# Mutating a minibinder against an Acidobacteriota phosphatase

Target phosphatase, possibly a single domain: MSRALFLLLPALMLQAEDPAIPNAVEVRSGVFVLRGAPNEATCVAMKRQRITHVIDLRRDEEPDLNCQSEASRLQDMGINYQRYAISKAPPDADFEFLRTLLRDLPKGAKVVLHCSNGNRAAAAVCPWLVLDKGMPLAEAMRIAAEAGLKLPETEGAVRRYITQRART

Starting 77-residue minibinder: MDEDGRRTVDALQNLLVDPSGPREGADRVIRLVRDNDLSDEAKASLSWMIKLGLNQNRGRNEELVSLAREIMEAVDA

This is the structural model for those sequences.
Amino acid sequence: MSRALFLLLPALMLQAEDPAIPNAVEVRSGVFVLRGAPNEATCVAMKRQRITHVIDLRRDEEPDLNCQSEASRLQDMGINYQRYAISKAPPDADFEFLRTLLRDLPKGAKVVLHCSNGNRAAAAVCPWLVLDKGMPLAEAMRIAAEAGLKLPETEGAVRRYITQRART
Amino acid sequence: MDEDGRRTVDALQNLLVDPSGPREGADRVIRLVRDNDLSDEAKASLSWMIKLGLNQNRGRNEELVSLAREIMEAVDA
């Protein structure tokens, strides 16, 4: 009875749907890494998904910085926007603060972190995933790569920070 | 978040671009916090945003750090 019907359904019905927020990875429930600055469609998707906070990790000197336009658009949608500039090889102090920020997320908050391409944003969440949420390092690094972590200097900074803290 | 919370969070977010300067922006936020009965959700969002602002400005812009502490005190009152 059901085996033939089961085979007809799985290919289409079991395939993963498109991401709820384009170019984003939900690394943990309510925490997303976006691969780049959001365009209008991304902001609409974030509103639909009830995102409450956006953290823009870009530095002031970056080309094509549009933070006032982004802030205004998100504000009109009831989404909080703040910047926290980090480098491609963040110092320990930035990782410490980002962990605190993610641990202290307000109840019901859903946050998107982004930079220009996902590299820094994916790195920003890794210490929290491993050291605060208990995710195995290999898994956290795989998810970060999916979310856009790609530069050896950035990956190195993440691994050094996590490894040092895991020993202490 | 209700309209009063939204308005207060927006005022906090706009503090750095307030044409009257950061003192006036901070006073606007403080008045909104004191004059409205903000929900726990709104207060938690304000506190979280203020912590980010404190960390960003500590050692760089001590006027903003001082104003952020005044706002946090009002939120915690």

The target site combines strand residues, including His53, Ile55 and Asn80 through Tyr84, with neighboring helices and loops carrying Gln75, Phe97, Leu101 and Pro106. The binder meets it with helices 1 and 3.

All structures and outcomes here are computed predictions, not laboratory measurements. Each trial mutates the binder and is compared with the parent sequence, the best design so far.

## Trial 1: leucine 52 to glutamine

Problem: What does a polar side chain do at this helix 3 position?

Solution: The predicted effect is strongly negative. Leu52 rests against target Gln82, Tyr84, Phe97 and Leu101, whereas the mutant cannot be placed reliably. This largely hydrophobic patch probably disfavors an amide.

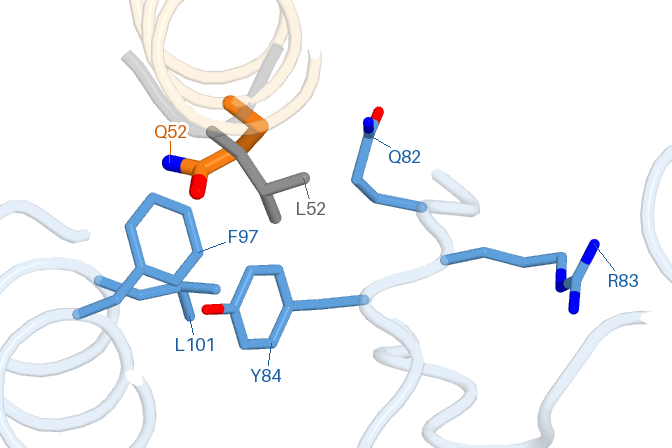
Leucine 52 (gray) to glutamine (orange), with target Gln82, Tyr84, Phe97 and Leu101 (blue). Here and below, any dashes link polar atoms that lie close in one sampled model; the description keeps to bonds found in a majority of the models.

## Trial 2: leucine 52 to methionine

Problem: How does methionine compare here?

Solution: Its predicted effect is negative. Met52 keeps target Gln82 and Leu101 but loses Tyr84 and Phe97, and hydrogen bonds disappear elsewhere. Leucine's branched shape seems to matter alongside its hydrophobicity.

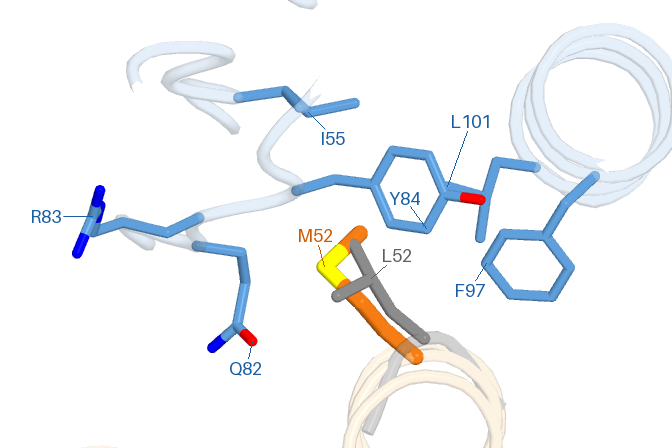
Leucine 52 to methionine, with target Gln82, Tyr84, Phe97 and Leu101.

## Trial 3: leucine 54 to isoleucine

Problem: What follows from moving a side-chain branch in helix 3?

Solution: The predicted effect is positive, and Ile54 joins the parent sequence. Neither residue steadily touches the target, so contacts do not explain the gain.

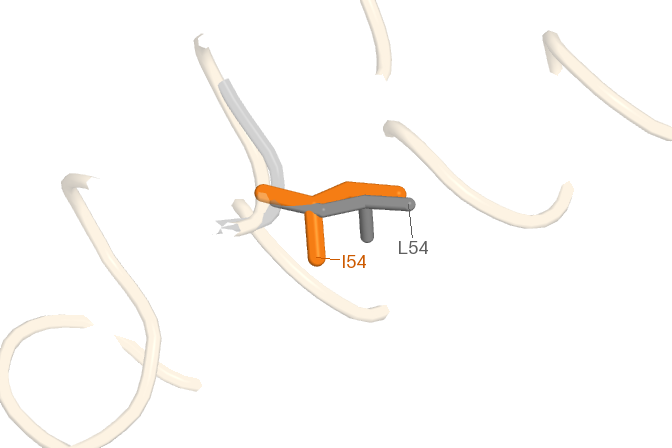
Leucine 54 to isoleucine, with no target residue nearby.

## Trial 4: serine 45 to valine

Problem: How does a nonpolar replacement fare here in helix 3?

Solution: Valine has a positive predicted effect and is kept. Ser45 only grazes target His53, Asn80 and Pro106, while Val45 settles against Pro106. Its methyl groups plausibly suit the proline ring better than a hydroxyl does.

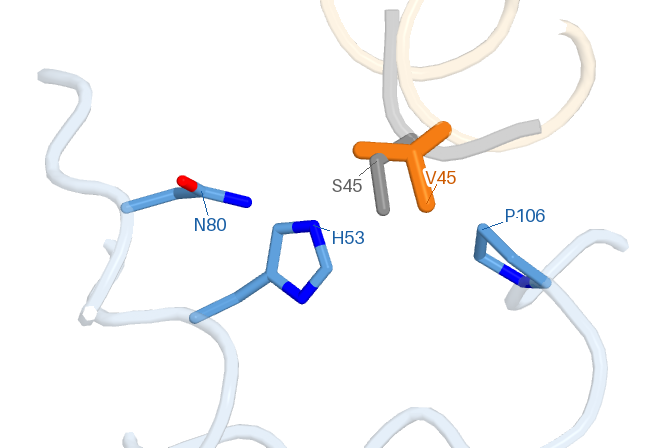
Serine 45 to valine, with target His53, Asn80 and Pro106.

## Trial 5: glutamate 73 to alanine

Problem: What happens when helix 4 loses a negative charge?

Solution: The predicted effect is neutral, so Glu73 stays. Neither side chain engages the target.

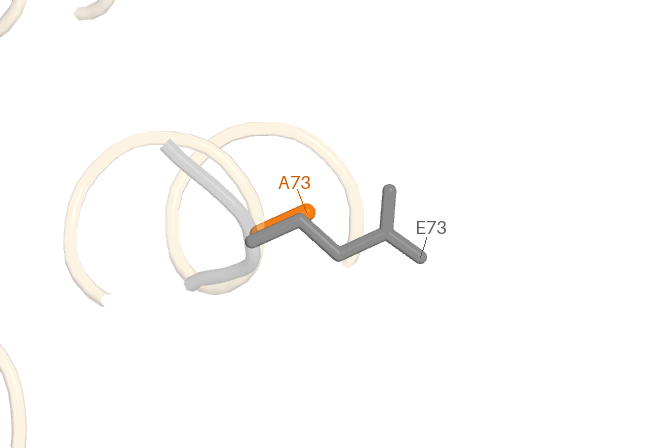
Glutamate 73 to alanine, with no target residue nearby.

## Trial 6: arginine 69 to glutamate

Problem: What about reversing a charge on helix 4?

Solution: Arg69 remains, since the predicted effect is neutral. With either charge, this position lacks lasting target contact.

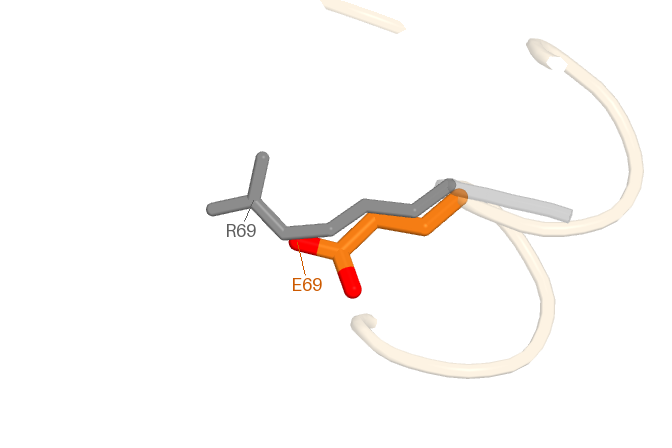
Arginine 69 to glutamate, with no target residue nearby.

## Trial 7: asparagine 14 to histidine, glycine 21 to histidine

Problem: What do histidines in helix 1 and a loop do?

Solution: Together they have a positive predicted effect, and both are carried forward. Neither contacts the target steadily, and hydrogen bonds from binder Asn14 and Asn55 to target Gln75 and Tyr84, respectively, disappear. However, binder Val17 gains packing against target Gln68 and Ala71, as does binder Gln13 against target Tyr81. Helix 1 may sit better, though neither mutation can be credited alone.

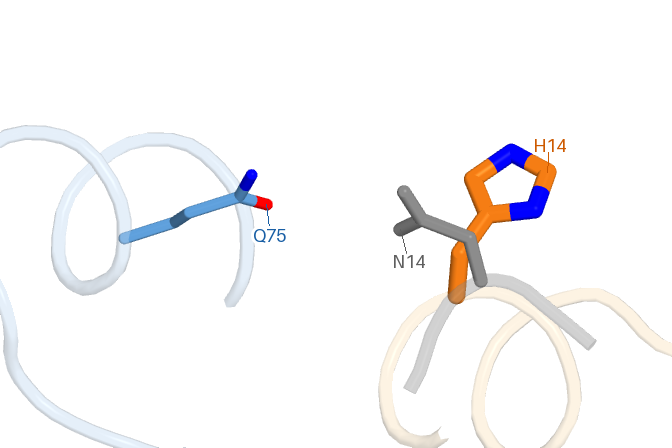
Asparagine 14 to histidine, with target Gln75.

## Trial 8: lysine 51 to isoleucine

Problem: How does helix 3 respond to trading charge for hydrophobicity?

Solution: The predicted effect is neutral, and Lys51 stays. In this parent sequence it merely brushes target Phe97. Isoleucine packs there, but binder Leu52 loses target Ile55, perhaps offsetting the gain.

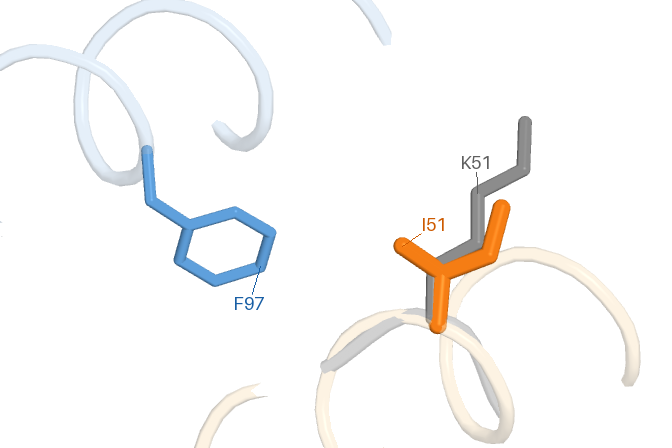
Lysine 51 to isoleucine, with target Phe97.

## Trial 9: valine 17 to leucine

Problem: What does a longer side chain do here in helix 1?

Solution: With a neutral predicted effect, it is not adopted. Val17 touches target Cys67, Gln68, Ala71 and Tyr81, while leucine retains only Tyr81. The contacts do not explain why this is tolerated.

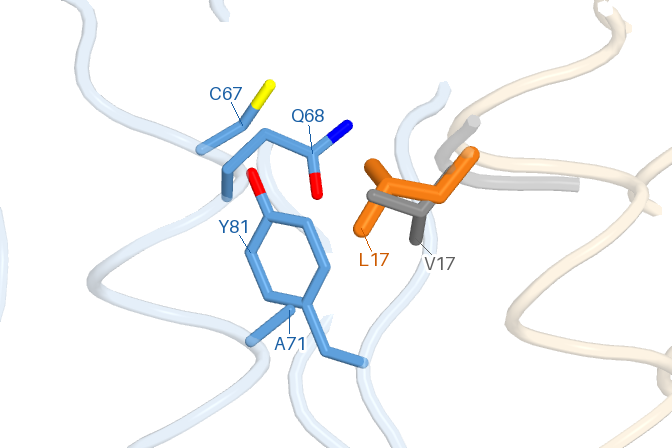
Valine 17 to leucine, with target Cys67, Gln68, Ala71 and Tyr81.

## Trial 10: arginine 6 to threonine, tryptophan 48 to leucine

Problem: How do smaller residues in helices 1 and 3 fare?

Solution: The pair's predicted effect is strongly negative. Thr6 lacks arginine's hydrogen bond to target Asn80. Leu48 loses tryptophan's packing against target Ile55 and Asp104 and its hydrogen bond to the Leu101 backbone. Either mutation could contribute.

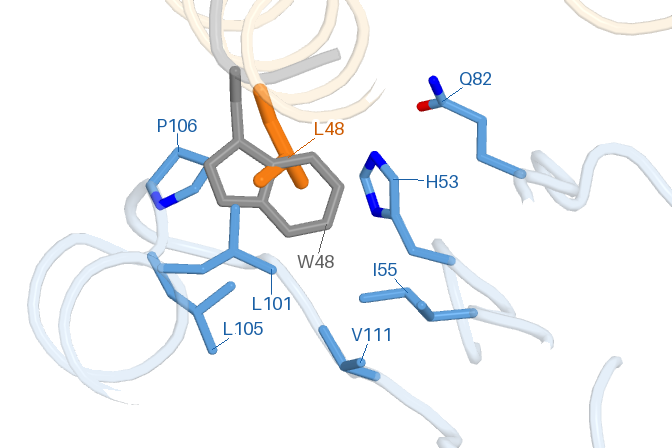
Tryptophan 48 to leucine, with target His53, Ile55, Leu101, Leu105 and Pro106.

## Trial 11: arginine 60 to phenylalanine

Problem: What if this loop residue becomes aromatic?

Solution: A strongly negative predicted effect follows. Arg60 only skims target Ala85, and Phe60 makes no steady contact. Binder Gln56 loses target Arg83, Tyr84 and Ala85, although binder Lys51 gains target Phe97 and a salt bridge to Asp104. The loop may help position the end of helix 3.

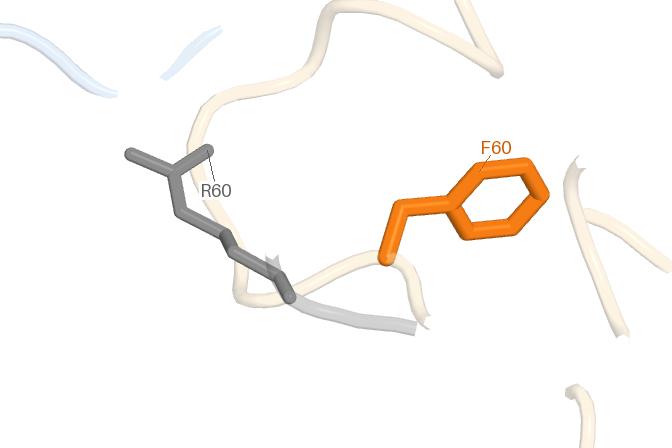
Arginine 60 to phenylalanine, with the old binder overlaid on the new pose and no target residue nearby.

## Trial 12: lysine 51 to methionine, glutamine 56 to methionine

Problem: What comes of two new methionines in helix 3?

Solution: Their predicted effect is neutral, and neither is kept. Met51 gains packing against target Phe97 and Leu101. Met56 still meets target Arg83, Tyr84 and Ala85 but lacks glutamine's hydrogen bond to the Ala85 backbone. Gain and loss may cancel.

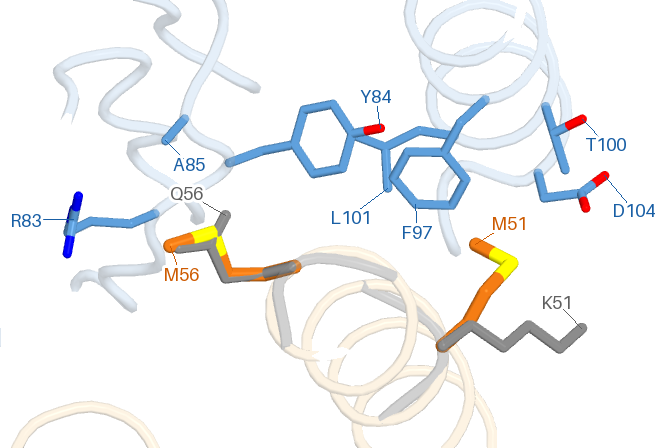
Lysine 51 and glutamine 56 to methionine, with target Arg83, Tyr84, Ala85, Phe97 and Leu101.

## Trial 13: glutamine 13 to valine

Problem: How does a short nonpolar residue compare here in helix 1?

Solution: Gln13 stays, as the predicted effect is neutral. Valine trades target Asn80 and Tyr81, including a backbone hydrogen bond, for Gln75. New contacts from binder Val9, Asp10 and Leu16 may compensate.

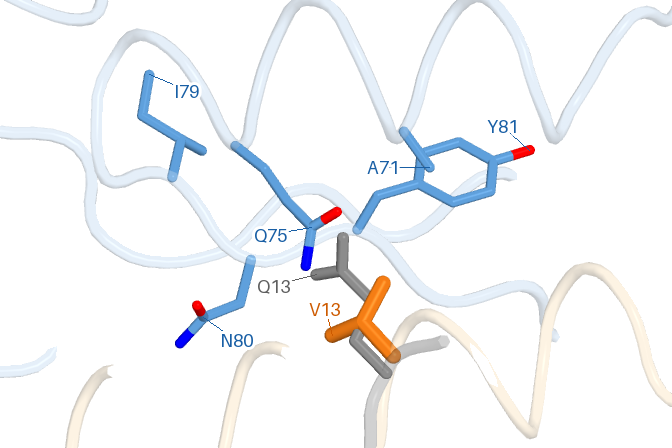
Glutamine 13 to valine, with target Gln75, Asn80 and Tyr81.

## Trial 14: asparagine 55 to arginine

Problem: What does a long, charged residue do here in helix 3?

Solution: The predicted effect is neutral, leaving Asn55 in place. Arginine keeps target Phe97 and adds hydrogen bonds to Tyr84 and the Ala93 backbone, plus a salt bridge to Asp94. Desolvating and immobilizing it may cost as much as these return.

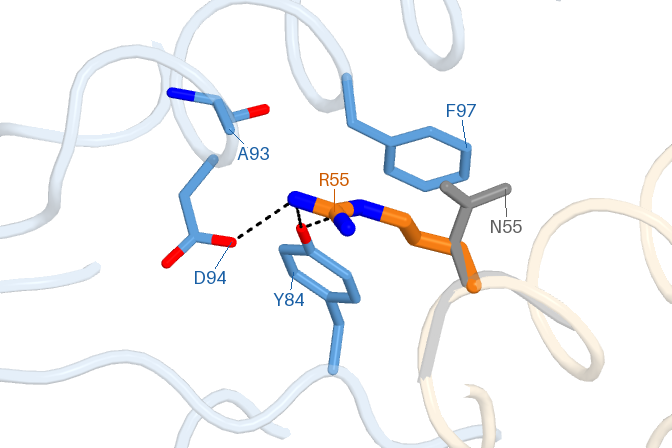
Asparagine 55 to arginine, with target Tyr84, Ala93, Asp94 and Phe97.

## Trial 15: tryptophan 48 to isoleucine

Problem: What happens when this helix 3 position changes alone?

Solution: The predicted effect is strongly negative. Isoleucine retains target His53 and Leu105 but loses Ile55, Leu101, Asp104 and Pro106, along with the backbone hydrogen bond. Helix 1 also sheds contacts. Consistent with trial 10, the site appears to favor the broad indole ring and its NH donor.

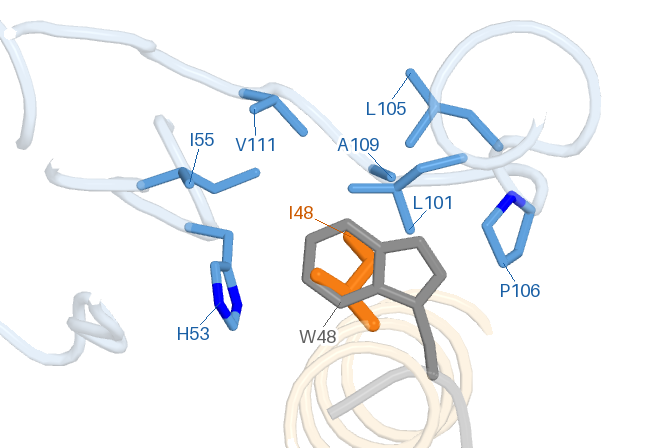
Tryptophan 48 to isoleucine, with target His53, Ile55, Leu101, Leu105 and Pro106.

## Trial 16: valine 9 to leucine, methionine 49 to alanine

Problem: What follows from shifting bulk from helix 3 to helix 1?

Solution: The parent sequence stands, given a neutral predicted effect. Ala49 loses packing against target Asn80 and Gln82, but its backbone still hydrogen-bonds to Gln82. Leu9 leans on target Asn80, which valine scarcely reaches, possibly compensating.

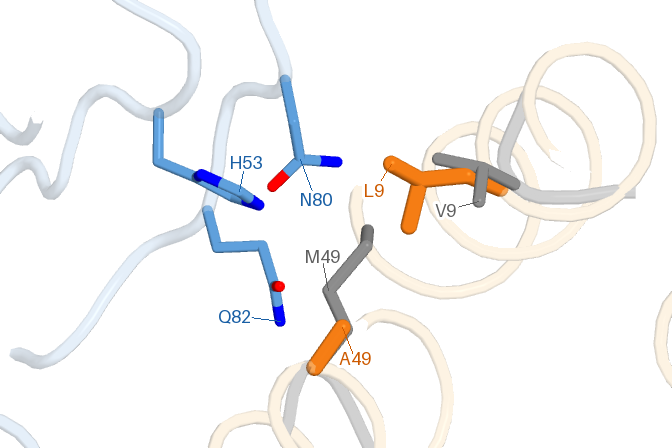
Valine 9 to leucine and methionine 49 to alanine, with target His53, Asn80 and Gln82.

## Trial 17: glutamine 13 to methionine, valine 45 to threonine

Problem: What if helix 1 loses a polar group while helix 3 gains one?

Solution: Overall the predicted effect is neutral, and neither mutation is adopted. Met13 adds target Gln75 but loses the hydrogen bond to Tyr81, while Thr45 loosens contact with target Pro106. Their separate effects are unresolved.

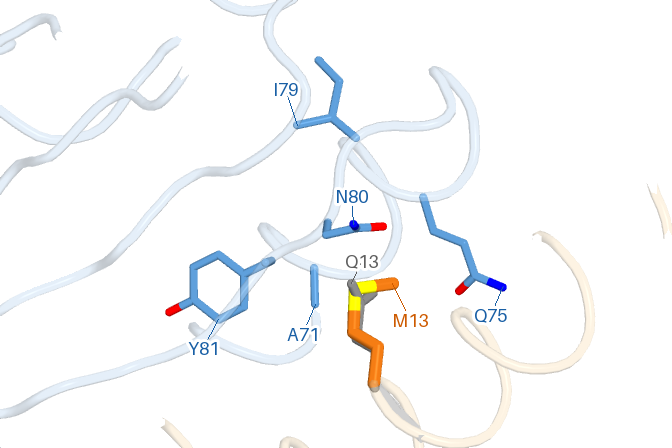
Glutamine 13 to methionine, with target Gln75, Asn80 and Tyr81.

## What this target wants from a binder

The best design is: MDEDGRRTVDALQHLLVDPSHPREGADRVIRLVRDNDLSDEAKAVLSWMIKLGINQNRGRNEELVSLAREIMEAVDA

It combines leucine 54 to isoleucine, serine 45 to valine, asparagine 14 to histidine and glycine 21 to histidine. It ranks far above the start, with a confidently predicted interface.

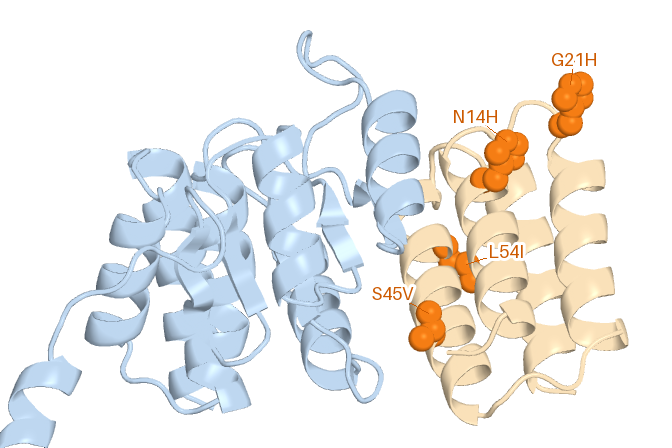
The final complex, with the target pale blue, the binder pale orange and side chains differing from the start as orange spheres.

The predictions favor two anchors on binder helix 3. Trp48 supplies a large aromatic ring that hydrogen-bonds to the target Leu101 backbone, and Leu52 fits a branched hydrophobic group against target Tyr84 and Phe97. Small, nonpolar binder Val45 extends this packing to target Pro106.

They also favor binder Ile54, Arg60 and the His14 and His21 pair, probably for indirect reasons. Binder positions 13, 17, 49, 55 and 56 line the interface but tolerate the replacements tried, and extra polar contacts from position 55 bring no predicted benefit. The changes to avoid, by these predictions, are smaller aliphatic residues at 48, glutamine or methionine at 52, and phenylalanine at 60.